Changing a minibinder against GreA

The target is transcription elongation factor GreA from the Patescibacteria group.

Target sequence: MRLPHRPKQQMKQLLQEEEALYLTREGIEKLRRRLKHIAEVELPQAIEDVQRTGEFGDFSENAEYQEAKGRMRRLRNQETSITEKLKVAIEIQPSLTQSGLVHMGSKVVLNIQGRGEKMFHIVGPEETDPLKGRLSFKSPLGARLMGRSVGEEVCVQSPAGEVVYRIISIE

Starting binder, 83 residues: GDDDEEDEDLLFQISIQFLLIVDDFAAQGGPNMSKSKLKKLKKQVKKLKKLADKLKGADKKALKKLKKNMKKAEKEIDKALKQ

Structure prediction before any mutation:
Amino acid sequence: MRLPHRPKQQMKQLLQEEEALYLTREGIEKLRRRLKHIAEVELPQAIEDVQRTGEFGDFSENAEYQEAKGRMRRLRNQETSITEKLKVAIEIQPSLTQSGLVHMGSKVVLNIQGRGEKMFHIVGPEETDPLKGRLSFKSPLGARLMGRSVGEEVCVQSPAGEVVYRIISIE
Amino acid sequence: GDDDEEDEDLLFQISIQFLLIVDDFAAQGGPNMSKSKLKKLKKQVKKLKKLADKLKGADKKALKKLKKNMKKAEKEIDKALKQ
Repeated sequence: MRLPHRPKQQMKQLLQEEEALYLTREGIEKLRRRLKHIAEVELPQAIEDVQRTGEFGDFSENAEYQEAKGRMRRLRNQETSITEKLKVAIEIQPSLTQSGLVHMGSKVVLNIQGRGEKMFHIVGPEETDPLKGRLSFKSPLGARLMGRSVGEEVCVQSPAGEVVYRIISIE
Repeated sequence: GDDDEEDEDLLFQISIQFLLIVDDFAAQGGPNMSKSKLKKLKKQVKKLKKLADKLKGADKKALKKLKKNMKKAEKEIDKALKQ
């Protein structure tokens, strides 16, 4: 879908596509900390700044007042967005040890083409970070890993050819 | 030598990291990703290109193909950012 994204439309689009918002425990805590910081520190400061700059007269030409209002609006929008995400988020549970199978939330060590090992954390699309090894369960590699056990190999096609991954360990 | 082997290992690592970036792009909806995520992926591709430009002991044919694919990926990301 190529619609312009606003905070409310972006959240609604995620829900309309039957895509649940899966977040790790760490991701949920990060959102909670950000929300608390906005509510307790940044928004009170922004409100005070709007009040202080508003005392100097003509609001329509006061660049400091307009900047203060802009910052307050952005913070309120962030607060609303985070609150809505937290309402709908499903925490990725560290699994009950379900018998050595890859699942959402697993930390897997993969041997890549027989040349090296790298640890990947299977996360939701909102928390991916390719260079830090956070891999979406919906990605080509992530999807092929789901349900597999130690010793199995999966193949992913790339522009440079086929890459083979072997599962060394699952946590 | 060990210097050539090190450059081949770096080429391999860069190739894998690039594949993971392509994977992430596809998984997050490709052109429909948020602009902030698109900019992050572009920055990551640029970082890998700079690292690849420093490899002198690696297979030149493989390196050229990797750089071509990275340039193609940047064009796709730029196209998505213009939407």

All structures and binding effects here are computed predictions, not measurements.

1. Problem: Which direction does predicted binding move with F12→Q and K37→Q? Solution: Downward, with no reliable pose. In the starting binder, F12 on helix 1 lies against target I112, Q113 and R115, while K37 on helix 2 forms a salt bridge with target E126. Glutamine supplies neither ring nor charge, so either loss may matter. The starting binder remains the template, our best design so far.

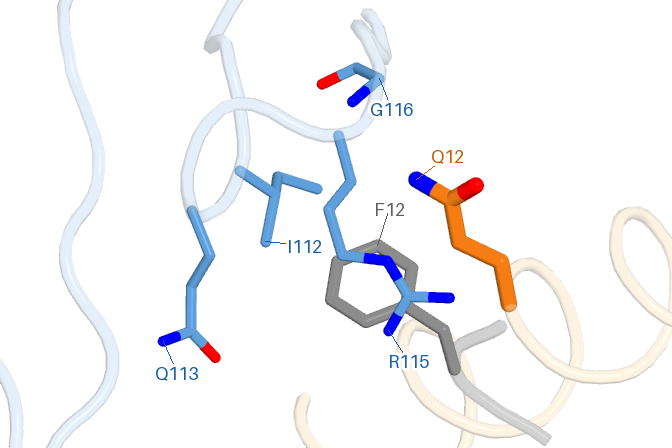
F12→Q near target I112, Q113 and R115, with the old side chain gray, the new one orange and target residues blue. These views use one predicted model apiece and draw its polar contacts as dashes; a bond that most other predictions lack is treated as absent in the text.

2. Problem: Do L19→Q and D24→E, both in helix 1, hurt predicted binding? Solution: No, they help. Q19 keeps the contact with target S158, and E24, like aspartate, hydrogen-bonds to target T128 and touches P130. Binder K40 gains a bond to the target's T128 backbone and binder K47 reaches target L131, although binder A27 leaves target S139. The longer acid may seat the helices better, but the changes share the credit. Both enter the template.

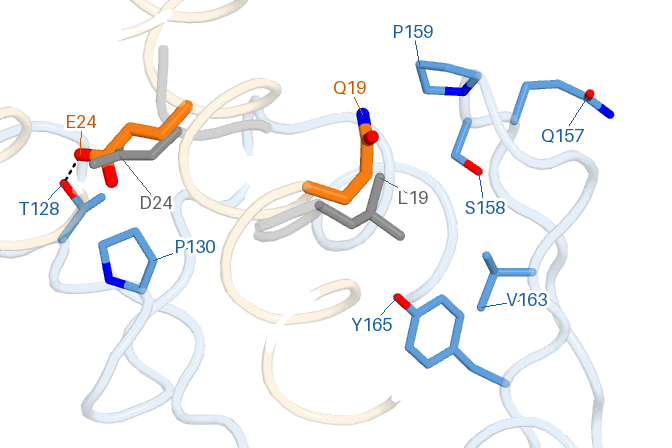
D24→E and L19→Q with target T128, P130 and S158.

3. Problem: Do E24→M and L48→V strengthen the modelled hold on the target? Solution: No, it gets far weaker, and the pose becomes uncertain. Methionine cannot replace E24's hydrogen bond to target T128, and valine may fall short of target L131, which L48 reaches from helix 2.

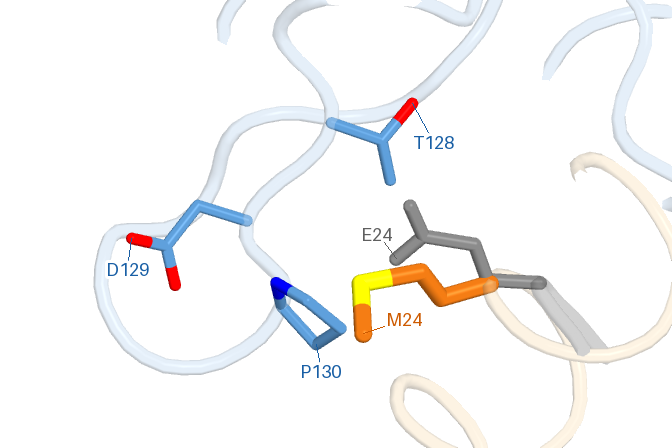
E24→M beside target T128, D129 and P130.

4. Problem: Tell me if D9→S and Q44→G compromise predicted binding. Solution: Yes, they do. S9 loses the salt bridge to target R115. In helix 2, Q44 bonds to target D129 and rests on L131, whereas glycine only grazes L131 and may loosen the helix. Binder Q28 also loses its bond to target T128.

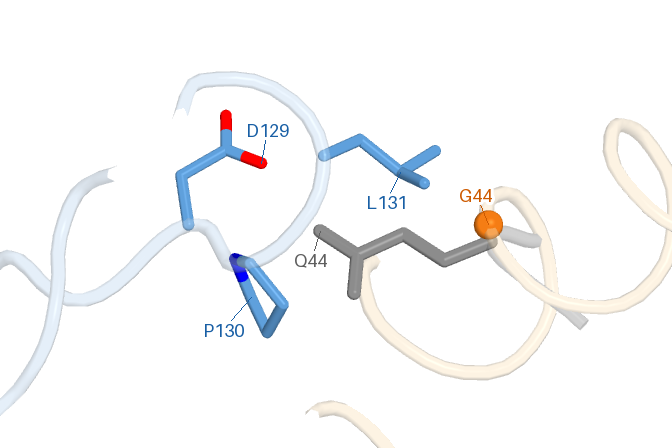
Q44→G near target D129, P130 and L131.

5. Problem: Which way does computed binding move with Q17→D and E24→N? Solution: Nowhere; it stays about flat. D17, in helix 1, turns a contact with target K118 into a salt bridge and still touches L131. N24 touches target T128 but no longer bonds to it, and binder Q28 and K40 lose their bonds there too. Gains and losses may cancel, and the template stands.

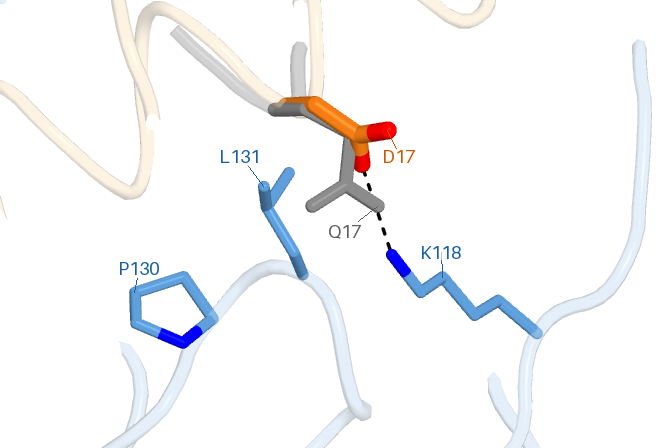
Q17→D with target K118, P130 and L131.

6. Problem: Does E8→R hurt predicted binding? Solution: Yes, it hurts. E8, early in helix 1, only brushes target R115. R8 bonds to that residue through backbone, but binder K40 loses its bond to target T128 and binder K47 leaves target L131. A positive charge near R115 is plausibly unwelcome.

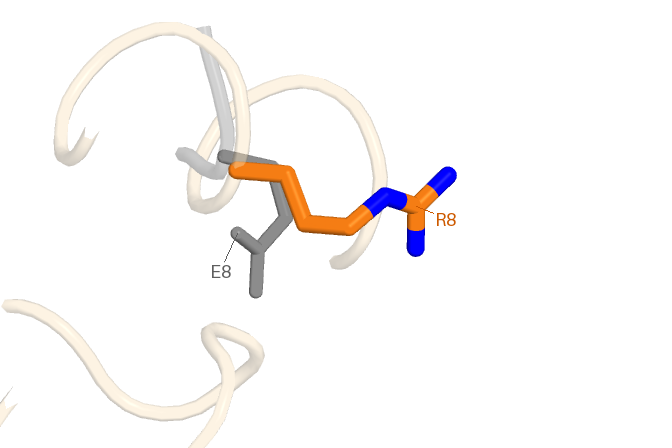
E8→R, with no target residue close enough to draw.

7. Problem: Do A26→E and K37→E strengthen the predicted grip? Solution: No, it weakens sharply, leaving no dependable pose. A26 in helix 1 has no lasting target contact, and K37 now just skims target P125 and E126. Glutamate at 37 could repel E126, though the change at 26 may also contribute.

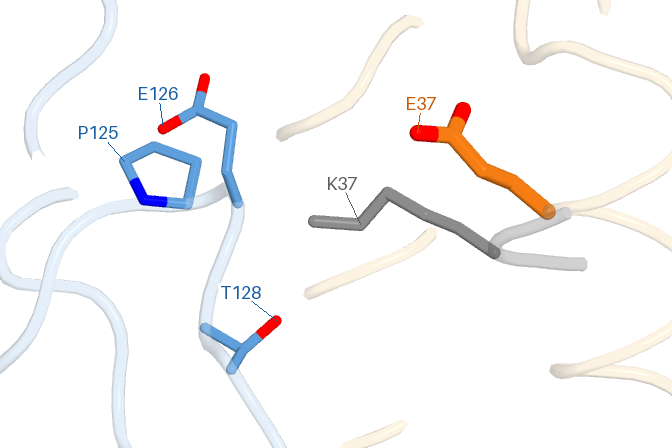
K37→E near target P125, E126 and T128.

8. Problem: Tell me if I16→L and E24→W compromise modelled binding. Solution: Yes, severely, and the binder cannot be placed with confidence. I16, in helix 1, fits against target I112 and V163, where leucine keeps the greasiness but alters the shape. Tryptophan removes the acid that bonds to target T128 and may crowd that loop.

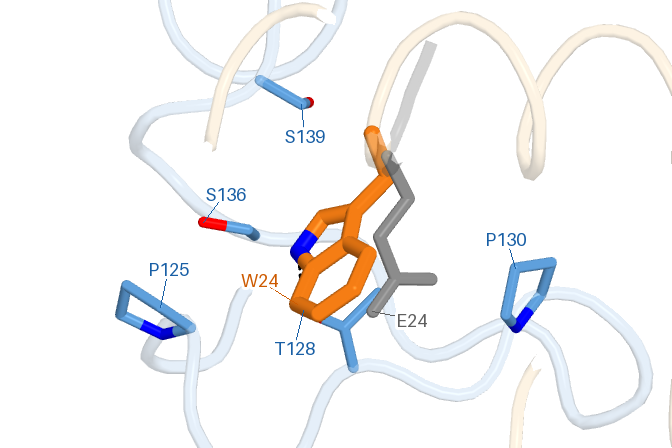
E24→W with target T128, P130 and S139.

9. Problem: Where does predicted binding go with F12→H and E24→Q? Solution: Steeply downward, without a trustworthy pose. Histidine offers target I112 a smaller, more polar ring, and glutamine removes the charge beside target T128. Since neutral N24 is tolerated alongside D17, lost charge need not be the explanation.

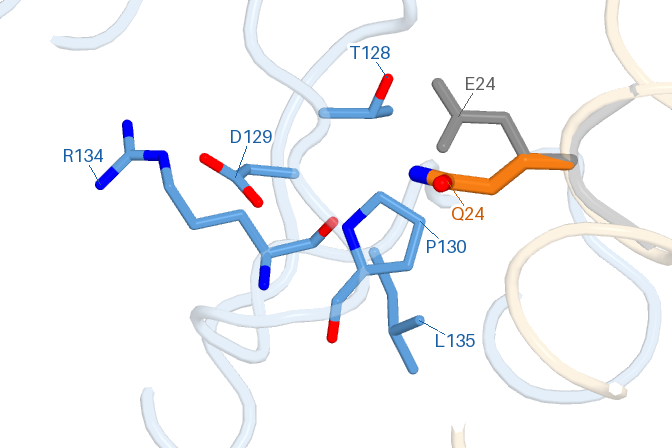
E24→Q laid onto the template's pose, near target T128, D129 and P130.

10. Problem: Does D9→E hurt computed binding? Solution: Yes, it does. Both acids form the salt bridge from helix 1 to target R115, so the contacts do not explain the drop.

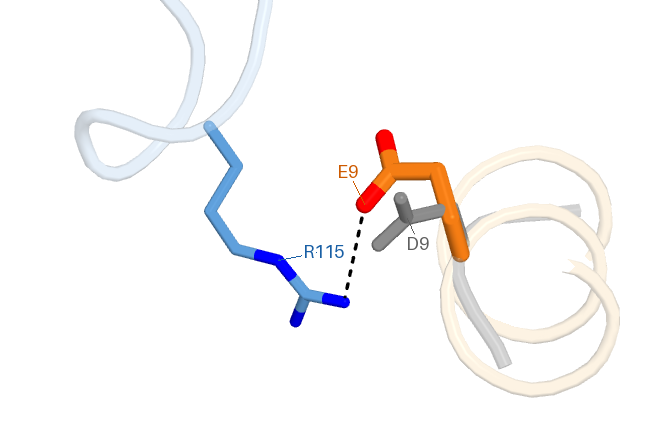
D9→E beside target R115.

11. Problem: Does K40→M strengthen the predicted hold on the target? Solution: Yes, it strengthens it. In helix 2, lysine makes a salt bridge with target D129 and bonds to the T128 backbone; methionine simply rests against D129. Binder K37 now bonds to target T128 and binder L41 meets target P130, while binder Q28 and K47 lose contacts. A flexible, nonpolar side chain may let the helix settle better on this loop. M40 joins the template.

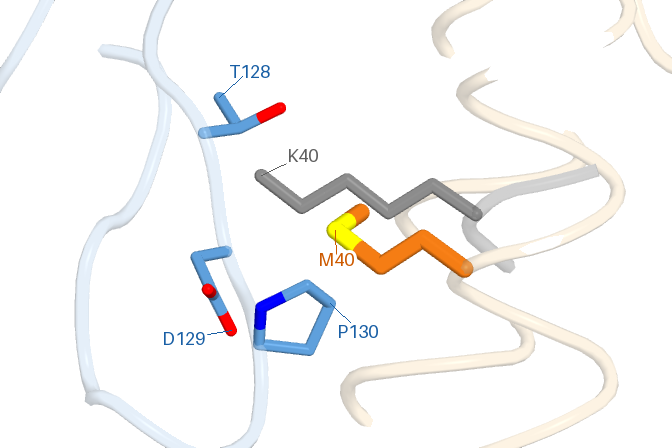
K40→M with target T128, D129 and P130.

12. Problem: Tell me if K37→L and A62→L compromise predicted binding. Solution: They don't; they strengthen it. L37 gives up lysine's bonds to the target's P125 backbone and T128 but stays against E126. Binder M40 spreads onto target T128 and P130, and binder Q44 bonds to the target's L131 backbone, although binder E24 leaves target P130. Position 62, in helix 3, makes no steady target contact with either residue. Closer packing seems likely to help, but neither change is tested alone. Both are carried forward.

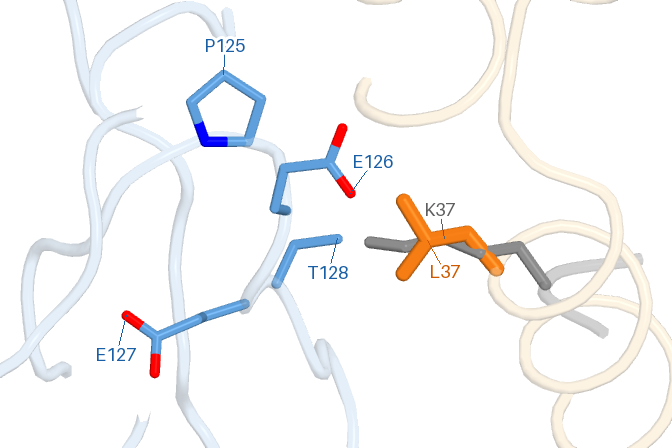
K37→L near target P125, E126 and T128.

13. Problem: Which direction does modelled binding move with L37→Y? Solution: Downward. Tyrosine trades the contact with target E126 for a hydrogen bond and packing at T128. Binder E24 and Q28 regain contacts, but binder M40 loses target T128 and P130. The ring may displace packing worth more than the added bonds.

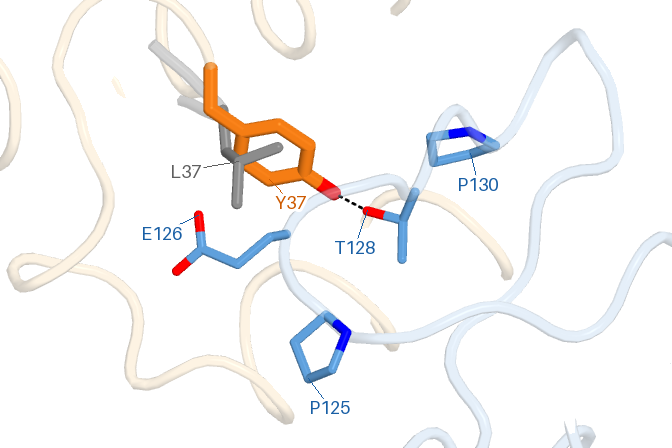
L37→Y with target E126, T128 and P130.

14. Problem: Does M40→W hurt predicted binding? Solution: Yes, greatly, and no convincing pose emerges. Methionine lies along target T128, D129 and P130. A broad, rigid indole probably cannot follow that contour.

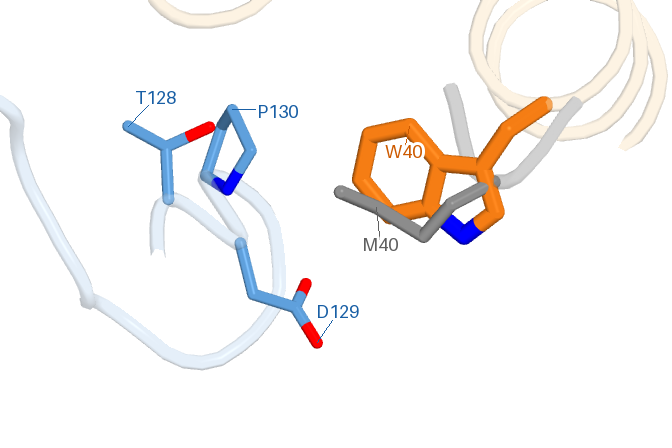
M40→W beside target T128, D129 and P130.

15. Problem: Does L20→Y strengthen the computed grip? Solution: No, it gets much weaker, with the pose in doubt. L20, in helix 1, presses against target F120. Tyrosine adds bulk and a hydroxyl, which this hydrophobic spot seems unable to accommodate.

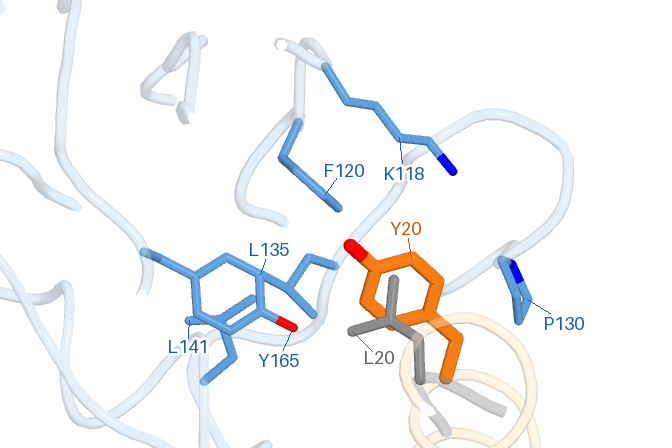
L20→Y among target F120, P130, L135 and L141.

16. Problem: Tell me if F12→K and D23→F compromise predicted binding. Solution: Yes, heavily, and the pose is unresolved. Lysine replaces the ring on target I112 and brings a positive charge near R115. D23, in helix 1, sits against target P140, where phenylalanine may be too large. Either could be responsible.

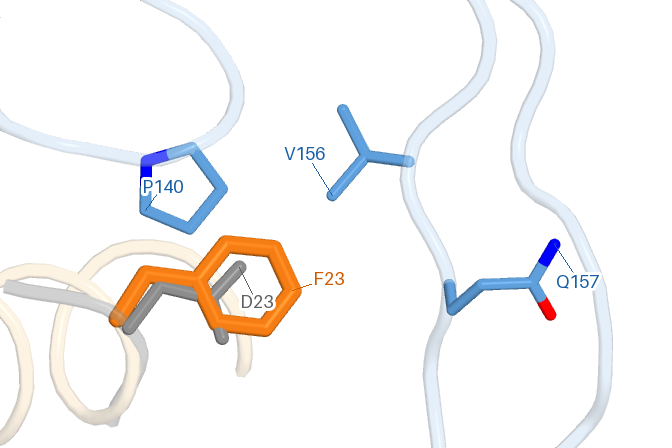
D23→F laid onto the template's pose, near target P140, V156 and Q157.

17. Problem: Which way does predicted binding move with Q13→L and E24→K? Solution: Far downward, with no credible pose. Q13, in helix 1, hardly reaches target R115. Lysine at 24 replaces the acid bonded to target T128 and reverses its charge, making it the likelier, though unproven, cause.

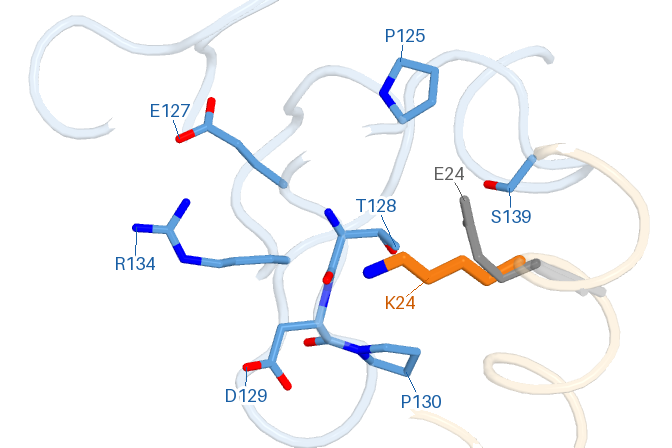
E24→K laid onto the template's pose, near target T128, D129 and P130.

18. Problem: Does E8→M hurt modelled binding? Solution: No, it is essentially unchanged. Both residues only graze target R115, so the acid appears dispensable, and the cost of arginine here may come from its positive charge. The template is retained.

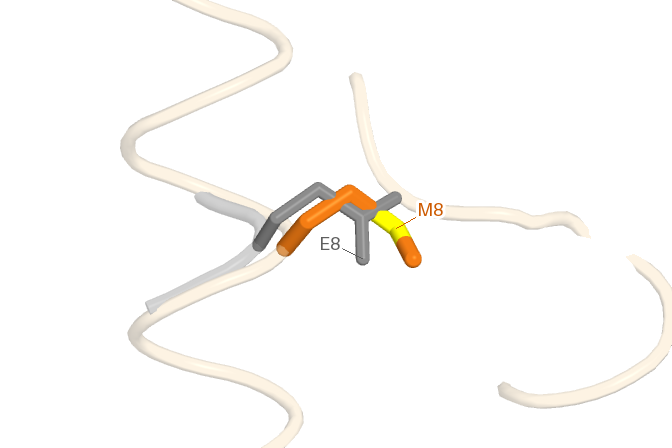
E8→M, with no target residue near enough to show.

The best design overall is candidate 12, carrying L19→Q, D24→E, K37→L, K40→M and A62→L. It is predicted to bind far better than the start, with a confidently modelled interface.

Final sequence: GDDDEEDEDLLFQISIQFQLIVDEFAAQGGPNMSKSLLKMLKKQVKKLKKLADKLKGADKKLLKKLKKNMKKAEKEIDKALKQ

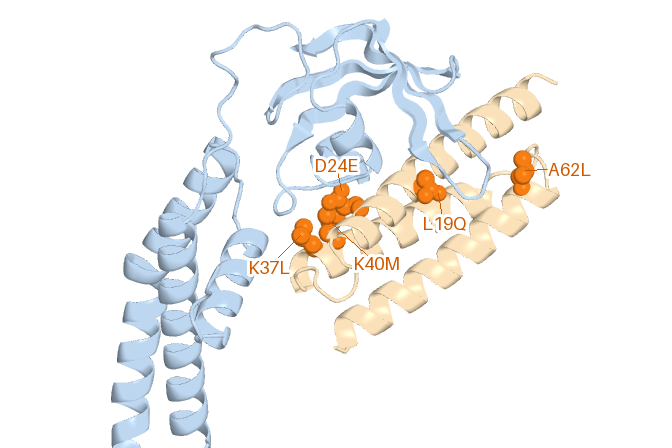
The final complex, with the target pale blue, the binder pale orange and the changed side chains as orange spheres.

So what does GreA want? On helix 1, the predictions favor aspartate at 9 against target R115 and hydrophobic side chains at 12, 16 and 20: phenylalanine and isoleucine around target I112, and leucine on target F120. Q19 and D23 rest on target S158 and P140. At 24 they favor glutamate bonded to target T128, with aspartate workable and asparagine tolerated alongside D17. On helix 2, they favor moderately sized nonpolar residues, L37, M40 and L41, along the target loop from E126 to P130, with Q44 bonding to that loop and L48 covering target L131.

The predictions argue against large aromatics at binder positions 20, 37 and 40, arginine at 8 and a longer acid at 9. Polar replacements at 12, and methionine, tryptophan, glutamine or lysine at 24, also fare poorly, though always in paired changes. Along the target loop, a close fit appears to count for more than an extra salt bridge or hydrogen bond.